Biochemist: The target is a Sphingomonas antitoxin Xre/MbcA/ParS-like toxin-binding domain-containing protein: MTSSLIDQIENFLGQHSMSPITFGRKALGDPHFVRDLRGGRDVRLSTVERVKEFMEGYRADQPPFVKQPRRHRRTAPGMATA

The starting minibinder is: PFDEILAIYEEVGEIDSDLEELGEDLRENPHKYSAKDLLEFFEEEVDFVLAQKGELYSEEEKQEFREGKERIKEIVQ

Predicted structure:
């Protein structure tokens, strides 16, 4: 049985602990993509292909998320209180 | 309000690579998304991180996520 694109994406999100926002951004540069797809939006065949290629290329080489060590920033960006 | 929101992305992005990258993309495309979009993206990402990956972060880092979300909410409203 072949899963639909949205089913494949939902499984990918759970498998990699990836947010819908991050998925849309990384796969297509479109943070709304997963939300729109869940809402029944039509998707171009080329977009389906790009998304599938992203998932195939992603799976083995990357942790789902890497926490960055804390840097030195603890105050408001660019300005300390005068 | 975009500059203020993107500054918060940058600050919190110091501890979360996905937010850092998102903020960079948004900064490179300043007219592509509304301020409400920026809030939605930040909120969804933070809520996801706290719910699904919270154990990777200290309580101080979790508070930074929550404060960043609240700061953007105040800017957008």
């Amino acid at each position: 049985m072949t899963s639909s694109l949205i089913d494949q994406i939902e499984n990918f999100l759970g498998q990699h602990s990836m947010s819908p926002i991050t998925f849309g951004r990384k796969a297509l540069g479109d943070p709304h993509f997963v939300r729109d797809l869940r809402g029944g939006r039509d998707v171009r065949l080329s977009t389906v292909e790009r998304v599938k290629e992203f998932m195939e290329g992603y799976r083995a080489d990357q942790p789902p998320f890497v926490k960055q060590p804390r840097r030195h920033r603890r105050t408001a960006p660019g300005m300390a209180t005068a | 309000p975009f500059d203020e929101i993107l500054a918060i992305y940058e600050e919190v992005g110091e501890i979360d690579s996905d937010l850092e990258e998102l903020g960079e993309d948004l900064r490179e495309n300043p007219h592509k998304y509304s301020a409400k979009d920026l809030l939605e993206f930040f909120e969804e990402e933070v809520d996801f991180v706290l719910a699904q990956k919270g154990e990777l972060y200290s309580e101080e880092e979790k508070q930074e996520f929550r404060e960043g979300k609240e700061r953007i909410k105040e800017i957008v409203q």

Structural biologist: All structures and outcomes here are computed predictions, untested by experiment.

Biochemist: First, E14M/E21P. Binder Glu14 rests against target Arg73, and Glu21 forms salt bridges with target Arg25 and Lys26. Would this variant improve on the starting design?

Structural biologist: No, it's a large predicted setback, with no reliable pose. Proline removes an acid and probably disrupts helix 2, though Met14 could contribute.

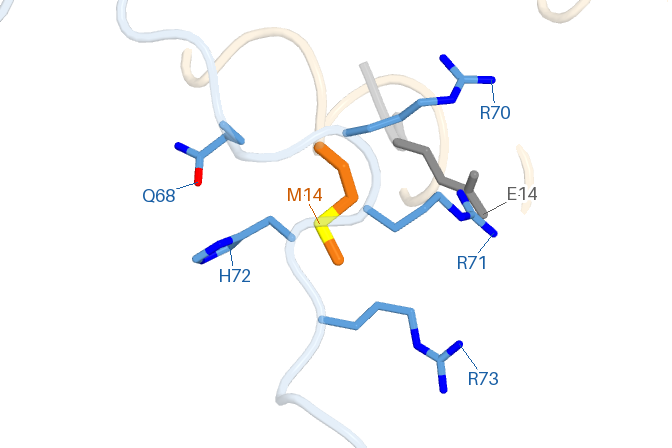
E14M near target Arg70 and Arg73, with the old side chain gray, the new orange and target residues blue. Dashes in these pictures mark polar contacts in a single prediction; the text follows the consensus of the predictions, so the two can differ.

Biochemist: In E11A/E45R, binder Glu11 has no lasting contact, while Glu45 in helix 3 hydrogen-bonds to target Ser19 and Thr22. Does this undermine the incumbent, our best design so far?

Structural biologist: Yes, in the prediction. Arg45 bonds to the target's Ser17 backbone instead, the pose moves, and binder Asp18 and Glu21 lose target Arg25. Arginine may be too long here.

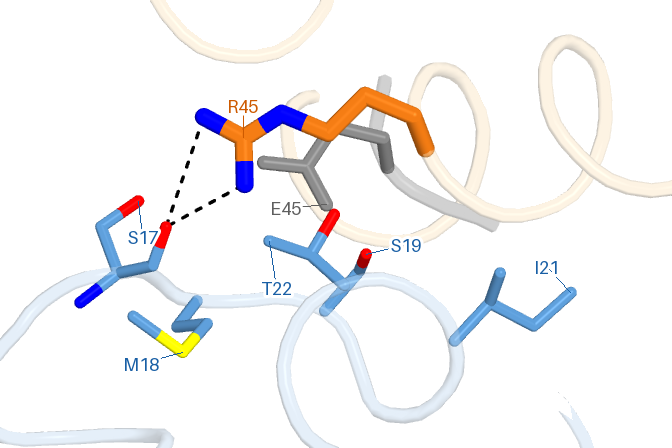
E45R beside target Ser17, Ser19 and Thr22.

Biochemist: Binder Leu22 lies against target Ile21 and Arg25, and loop residue Tyr57 against target Lys67. Is binding lost with L22V/Y57F?

Structural biologist: Yes, predicted binding declines, and the pose is uncertain. Valine's shorter reach or the missing tyrosine hydroxyl could be responsible.

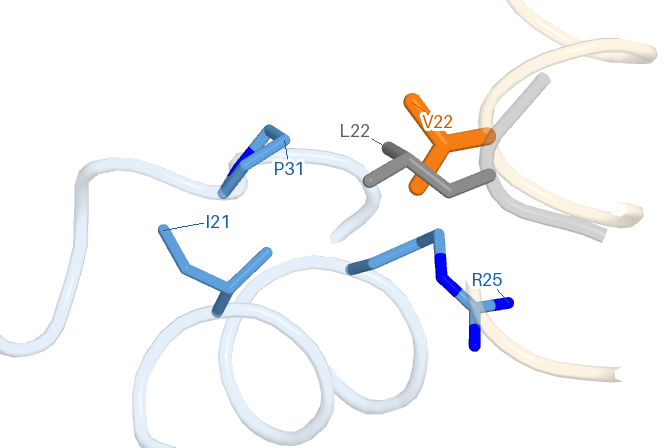
L22V, laid onto the earlier pose, near target Ile21 and Arg25.

Biochemist: A7T/E11D changes two helix 1 residues without stable target contacts. Does it lose or gain affinity?

Structural biologist: Neither, as modelled. Thr7 stays unengaged, and Asp11 pairs with target Arg74, perhaps too exposed a salt bridge to matter.

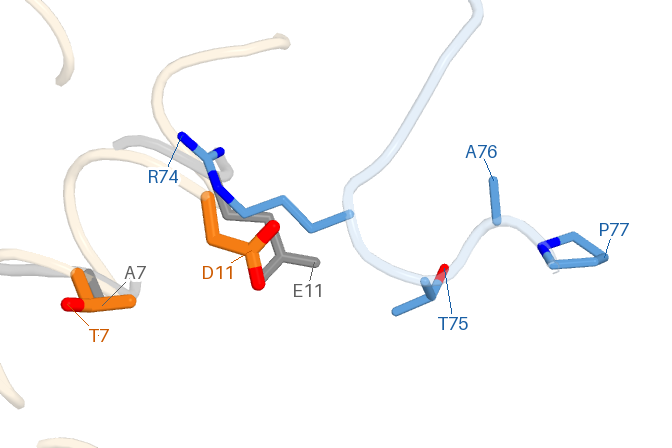
E11D and A7T with target Arg74 through Pro77.

Biochemist: Binder Glu40 pairs with target Arg35, while Leu56 touches target Phe65 and bonds through its backbone to Lys67. How does E40Y/L56N fare?

Structural biologist: It's predicted to fare better and becomes the incumbent. Tyr40 lies against target Ile21, His32 and Arg35, while Asn56 keeps leucine's contacts. The ring's broader coverage plausibly outweighs the salt bridge, though neither mutation is isolated.

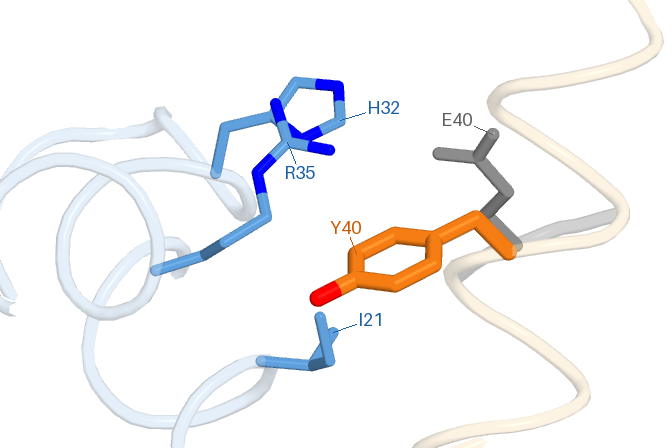
E40Y with target Ile21, His32 and Arg35.

Biochemist: Binder Glu44 touches target Ile21, and Tyr57 now touches target Phe65 and Lys67. Would E44D/Y57F be an improvement?

Structural biologist: No, a major computed setback. Both positions keep their partners, so local contacts don't explain it, although binder Asp18 loses its salt bridge to target Arg25. Y57F has now appeared in two losses, making it suspect.

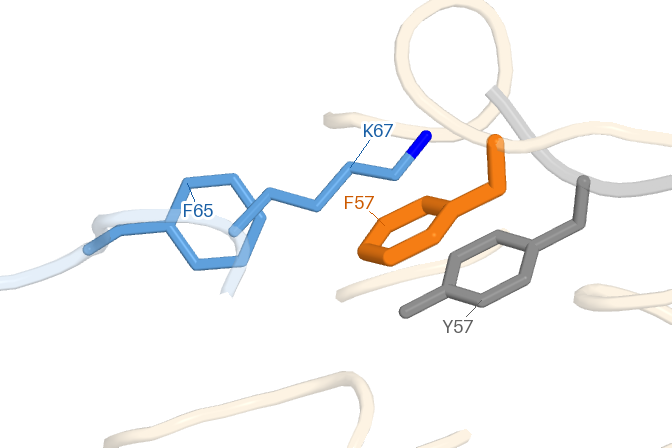
Y57F beside target Phe65 and Lys67.

Biochemist: Binder Glu14 now leans on target Arg70, which also pairs with Glu64 in binder helix 4. Does E14R/E64D undermine the incumbent?

Structural biologist: No, it keeps pace in the model. Asp64 retains the salt bridge, and Arg14 touches target Arg73 despite the like charge of target Arg71 nearby. The Asp18 bridge also goes, so losing that alone seems tolerable.

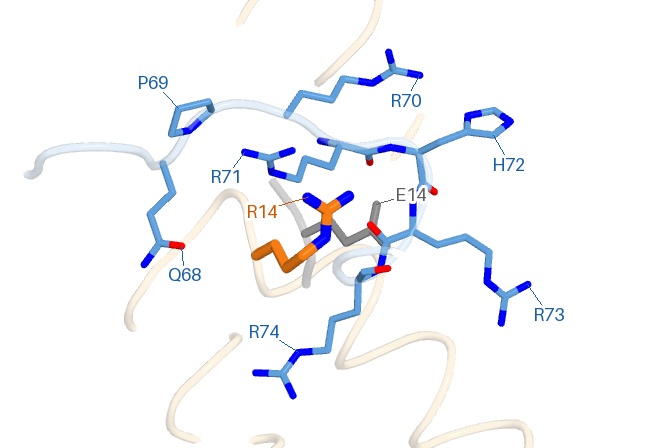
E14R near target Arg70, Arg71 and Arg73.

Biochemist: At the start of binder helix 2, Asp16 grazes target Gln68, and Ser17 grazes Val66 and Gln68. Is binding lost with D16N/S17R?

Structural biologist: No, predicted binding improves, and both mutations carry forward. Asn16 has no lasting partner and Arg17 only brushes target Gln62, so contacts don't explain the gain.

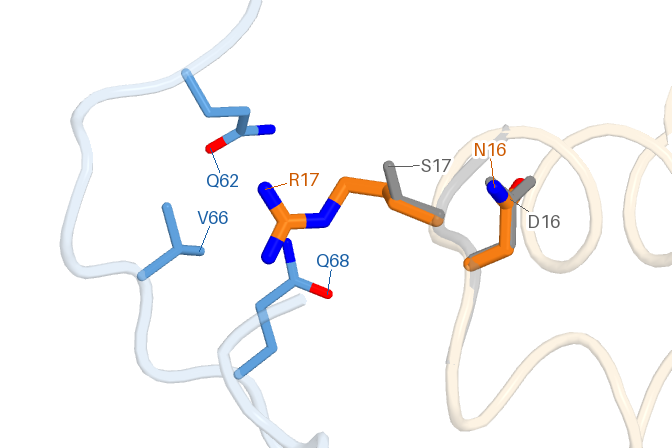
S17R and D16N near target Gln62, Val66 and Gln68, with the old binder laid onto the new pose.

Biochemist: Binder Ile15 currently has no firm contact, and Glu45 still bonds to target Ser19 and Thr22. Does I15W/E45W lose or gain affinity?

Structural biologist: It loses a great deal of predicted affinity. The pose shifts, Trp45 finds no partner, and Trp15 merely skims target Lys67, Gln68 and Arg70. Tryptophan probably fits the small polar site at 45 poorly, though Trp15 may share the blame.

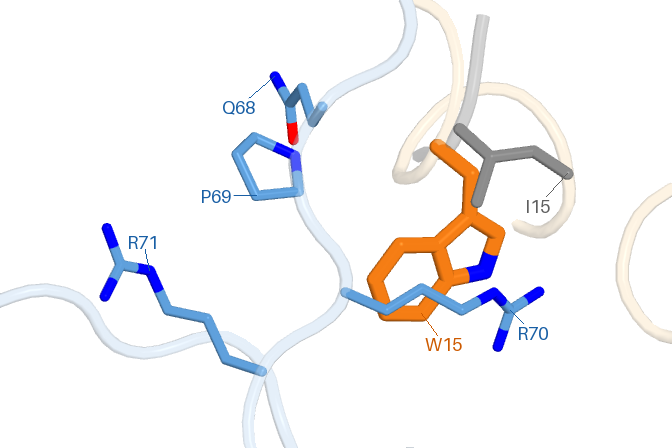
I15W near target Gln68 and Arg70, with the old binder laid onto the new pose.

Biochemist: Binder Glu44 meets target Ile21, while Glu61 is now unengaged. How does E44Q/E61D fare?

Structural biologist: About equally, by prediction. Gln44 keeps that contact and Asp61 stays free. Position 44 apparently needs no charge, and given the Asp44 variant, length may matter more.

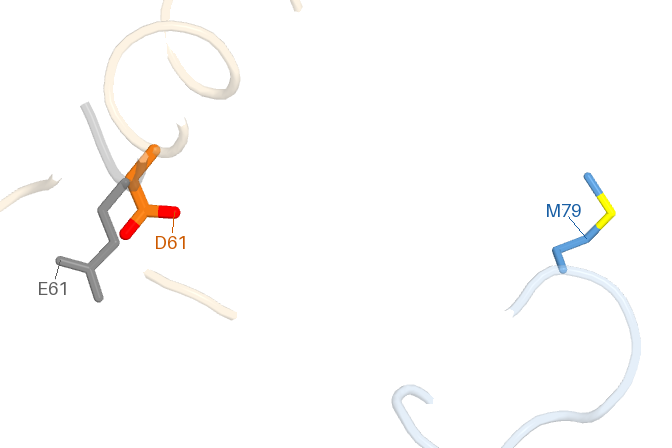
E61D with target Met79.

Biochemist: Binder Asp18 touches target Thr22 and pairs with Arg25, while Tyr57 is presently free. Would D18P/Y57K improve our hit?

Structural biologist: No, it's a predicted setback. Pro18 hardly reaches either partner, Lys57 finds none, and binder Lys53 lets go of target Ser17. Losing the acid while straining helix 2 is a plausible cause.

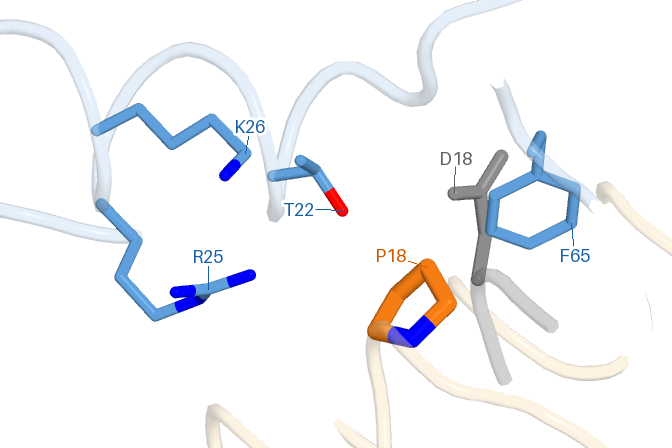
D18P near target Thr22 and Arg25.

Biochemist: Binder Glu11 now pairs with target Arg74, and Phe41 in helix 3 nestles against target Ile21, Pro31 and His32. Does E11G/F41L undermine the incumbent?

Structural biologist: No, the model has it holding level. Gly11 gives up the salt bridge, while Leu41 keeps phenylalanine's partners in a shifted pose. This patch seems to accept a hydrophobic side chain without a ring.

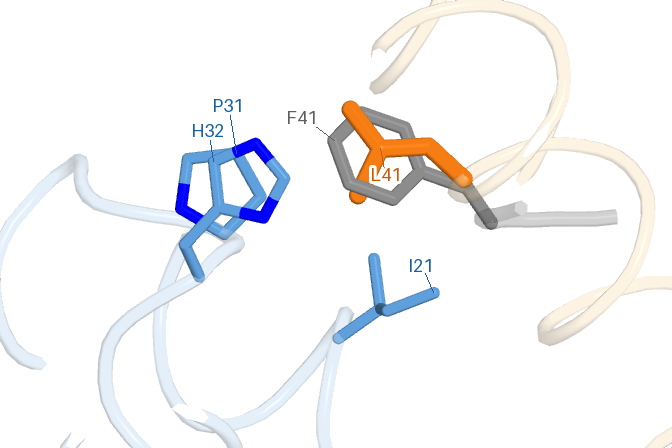
F41L against target Ile21, Pro31 and His32.

Biochemist: Binder Glu21 bridges target Arg25 and Lys26, and Leu22 also touches that arginine. Is binding lost with E21Y/L22I?

Structural biologist: Yes, predicted binding falls sharply. Tyr21 only grazes Arg25, Ile22 turns to target Ile21, and binder Asp18 loses its partners. New contacts from helix 1 to target Arg70 evidently can't replace the charge pairing.

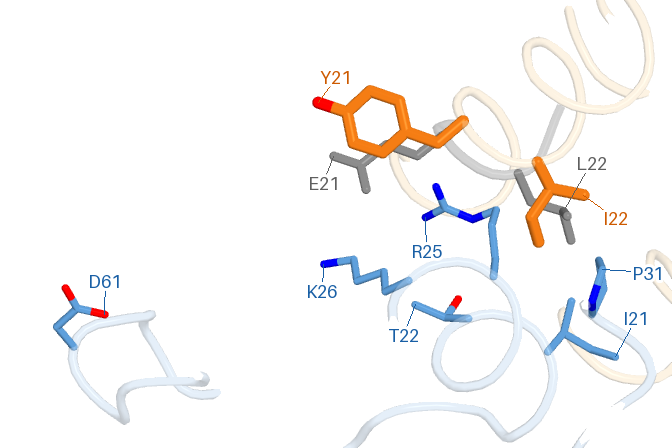
L22I and E21Y near target Ile21, Arg25 and Lys26.

Biochemist: D18S/E21N replaces the binder acids that engage target Thr22, Arg25 and Lys26. Does affinity rise or fall?

Structural biologist: It's expected to fall steeply. The pose moves, with Ser18 just brushing Thr22 and Asn21 just brushing Arg25. Neutral polar groups seem poor substitutes for carboxylates facing this basic patch.

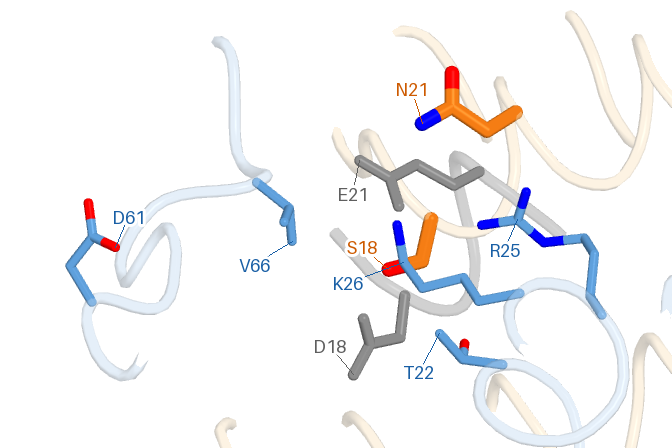
D18S and E21N near target Thr22, Arg25 and Lys26.

Biochemist: Binder Glu14 now lacks a regular partner, and Arg17 lightly touches target Gln62. How does E14W/R17N fare?

Structural biologist: Worse, in the prediction. Trp14 lies on target Arg70, while Asn17 touches target Phe65 and hydrogen-bonds to Gln68. Those added contacts don't explain the loss, though it fits a preference for arginine at 17.

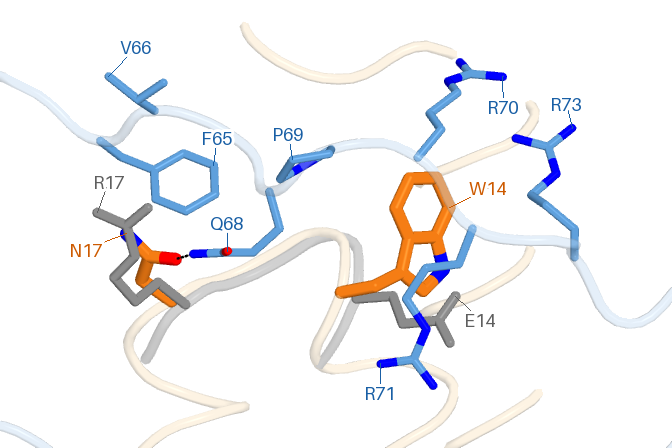
E14W and R17N near target Phe65, Gln68 and Arg70, with the old binder laid onto the new pose.

Biochemist: Binder Glu45 bonds to target Ser19 and Thr22, and Lys53 to the target's Ser17 backbone. Would E45H/K53S be an upgrade?

Structural biologist: No, it's a lateral change as computed. The pose shifts and Ser53 nearly loses touch, but His45 keeps a hydrogen bond to Ser19 and meets target Ile21. Unlike arginine and tryptophan, histidine preserves that bond, which may be why it's tolerated.

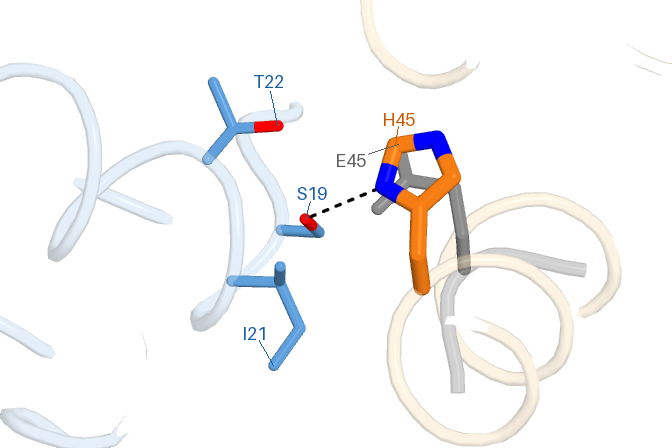
E45H with target Ser19, Ile21 and Thr22.

Biochemist: Binder Glu20 in helix 2 has no persistent contact, and Phe41 touches target Ile21, Pro31 and His32. Does E20R/F41L undermine the incumbent?

Structural biologist: No, it's predicted to build on it, and it takes over. Arg20 lies against target Phe65, Leu41 keeps phenylalanine's partners, and binder Glu11 pairs with target Arg70. Since F41L made no difference alongside E11G, Arg20 is the likelier contributor, perhaps because arginine sits well against aromatic rings.

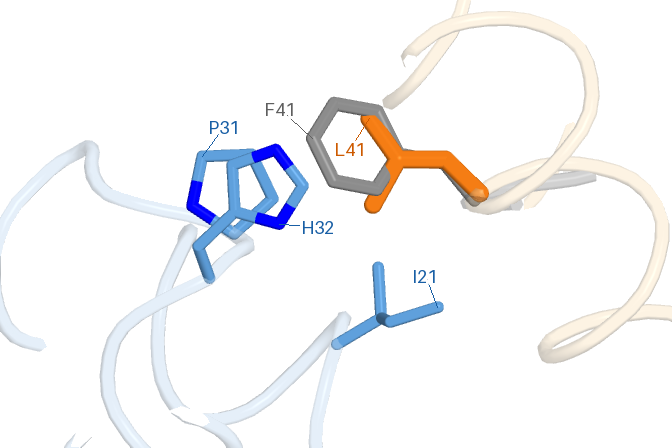
F41L beside target Ile21, Pro31 and His32.

Biochemist: Which design is best overall?

Structural biologist: That last one, carrying D16N/S17R/E20R/E40Y/F41L/L56N. It's predicted to be far better than the start, with a confidently modelled interface.

Its sequence is: PFDEILAIYEEVGEINRDLRELGEDLRENPHKYSAKDLLYLFEEEVDFVLAQKGENYSEEEKQEFREGKERIKEIVQ

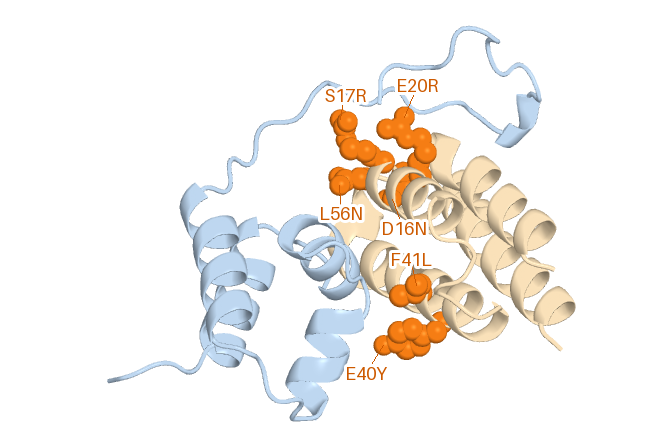
The final complex, with the target pale blue, the binder pale orange and side chains differing from the start as orange spheres.

Biochemist: What does this target want from a binder?

Structural biologist: The predictions favor acids at binder positions 18 and 21, facing target Arg25 and Lys26, with Asp25 in support. Every variant replacing Glu21 does far worse, although each includes a second mutation.

They also favor hydrophobic cover around target Ile21, Pro31 and His32, from leucine at binder position 22, leucine or phenylalanine at 41, and Tyr40 reaching toward target Arg35. Position 44 accepts glutamate or glutamine, and 45 suits a modestly sized hydrogen-bonding partner for target Ser19, with binder Phe48 alongside.

Binder Arg17 and Arg20 meet target Phe65, while binder acids including Glu61 and Glu64 complement target Lys67 and Arg70. That peripheral charge pairing varies between models and seems more forgiving.

The predictions argue against proline in helix 2, neutral residues at 18 and 21, and arginine or tryptophan at 45. More tentatively, avoid valine or isoleucine at 22, aspartate at 44, and replacing Tyr57.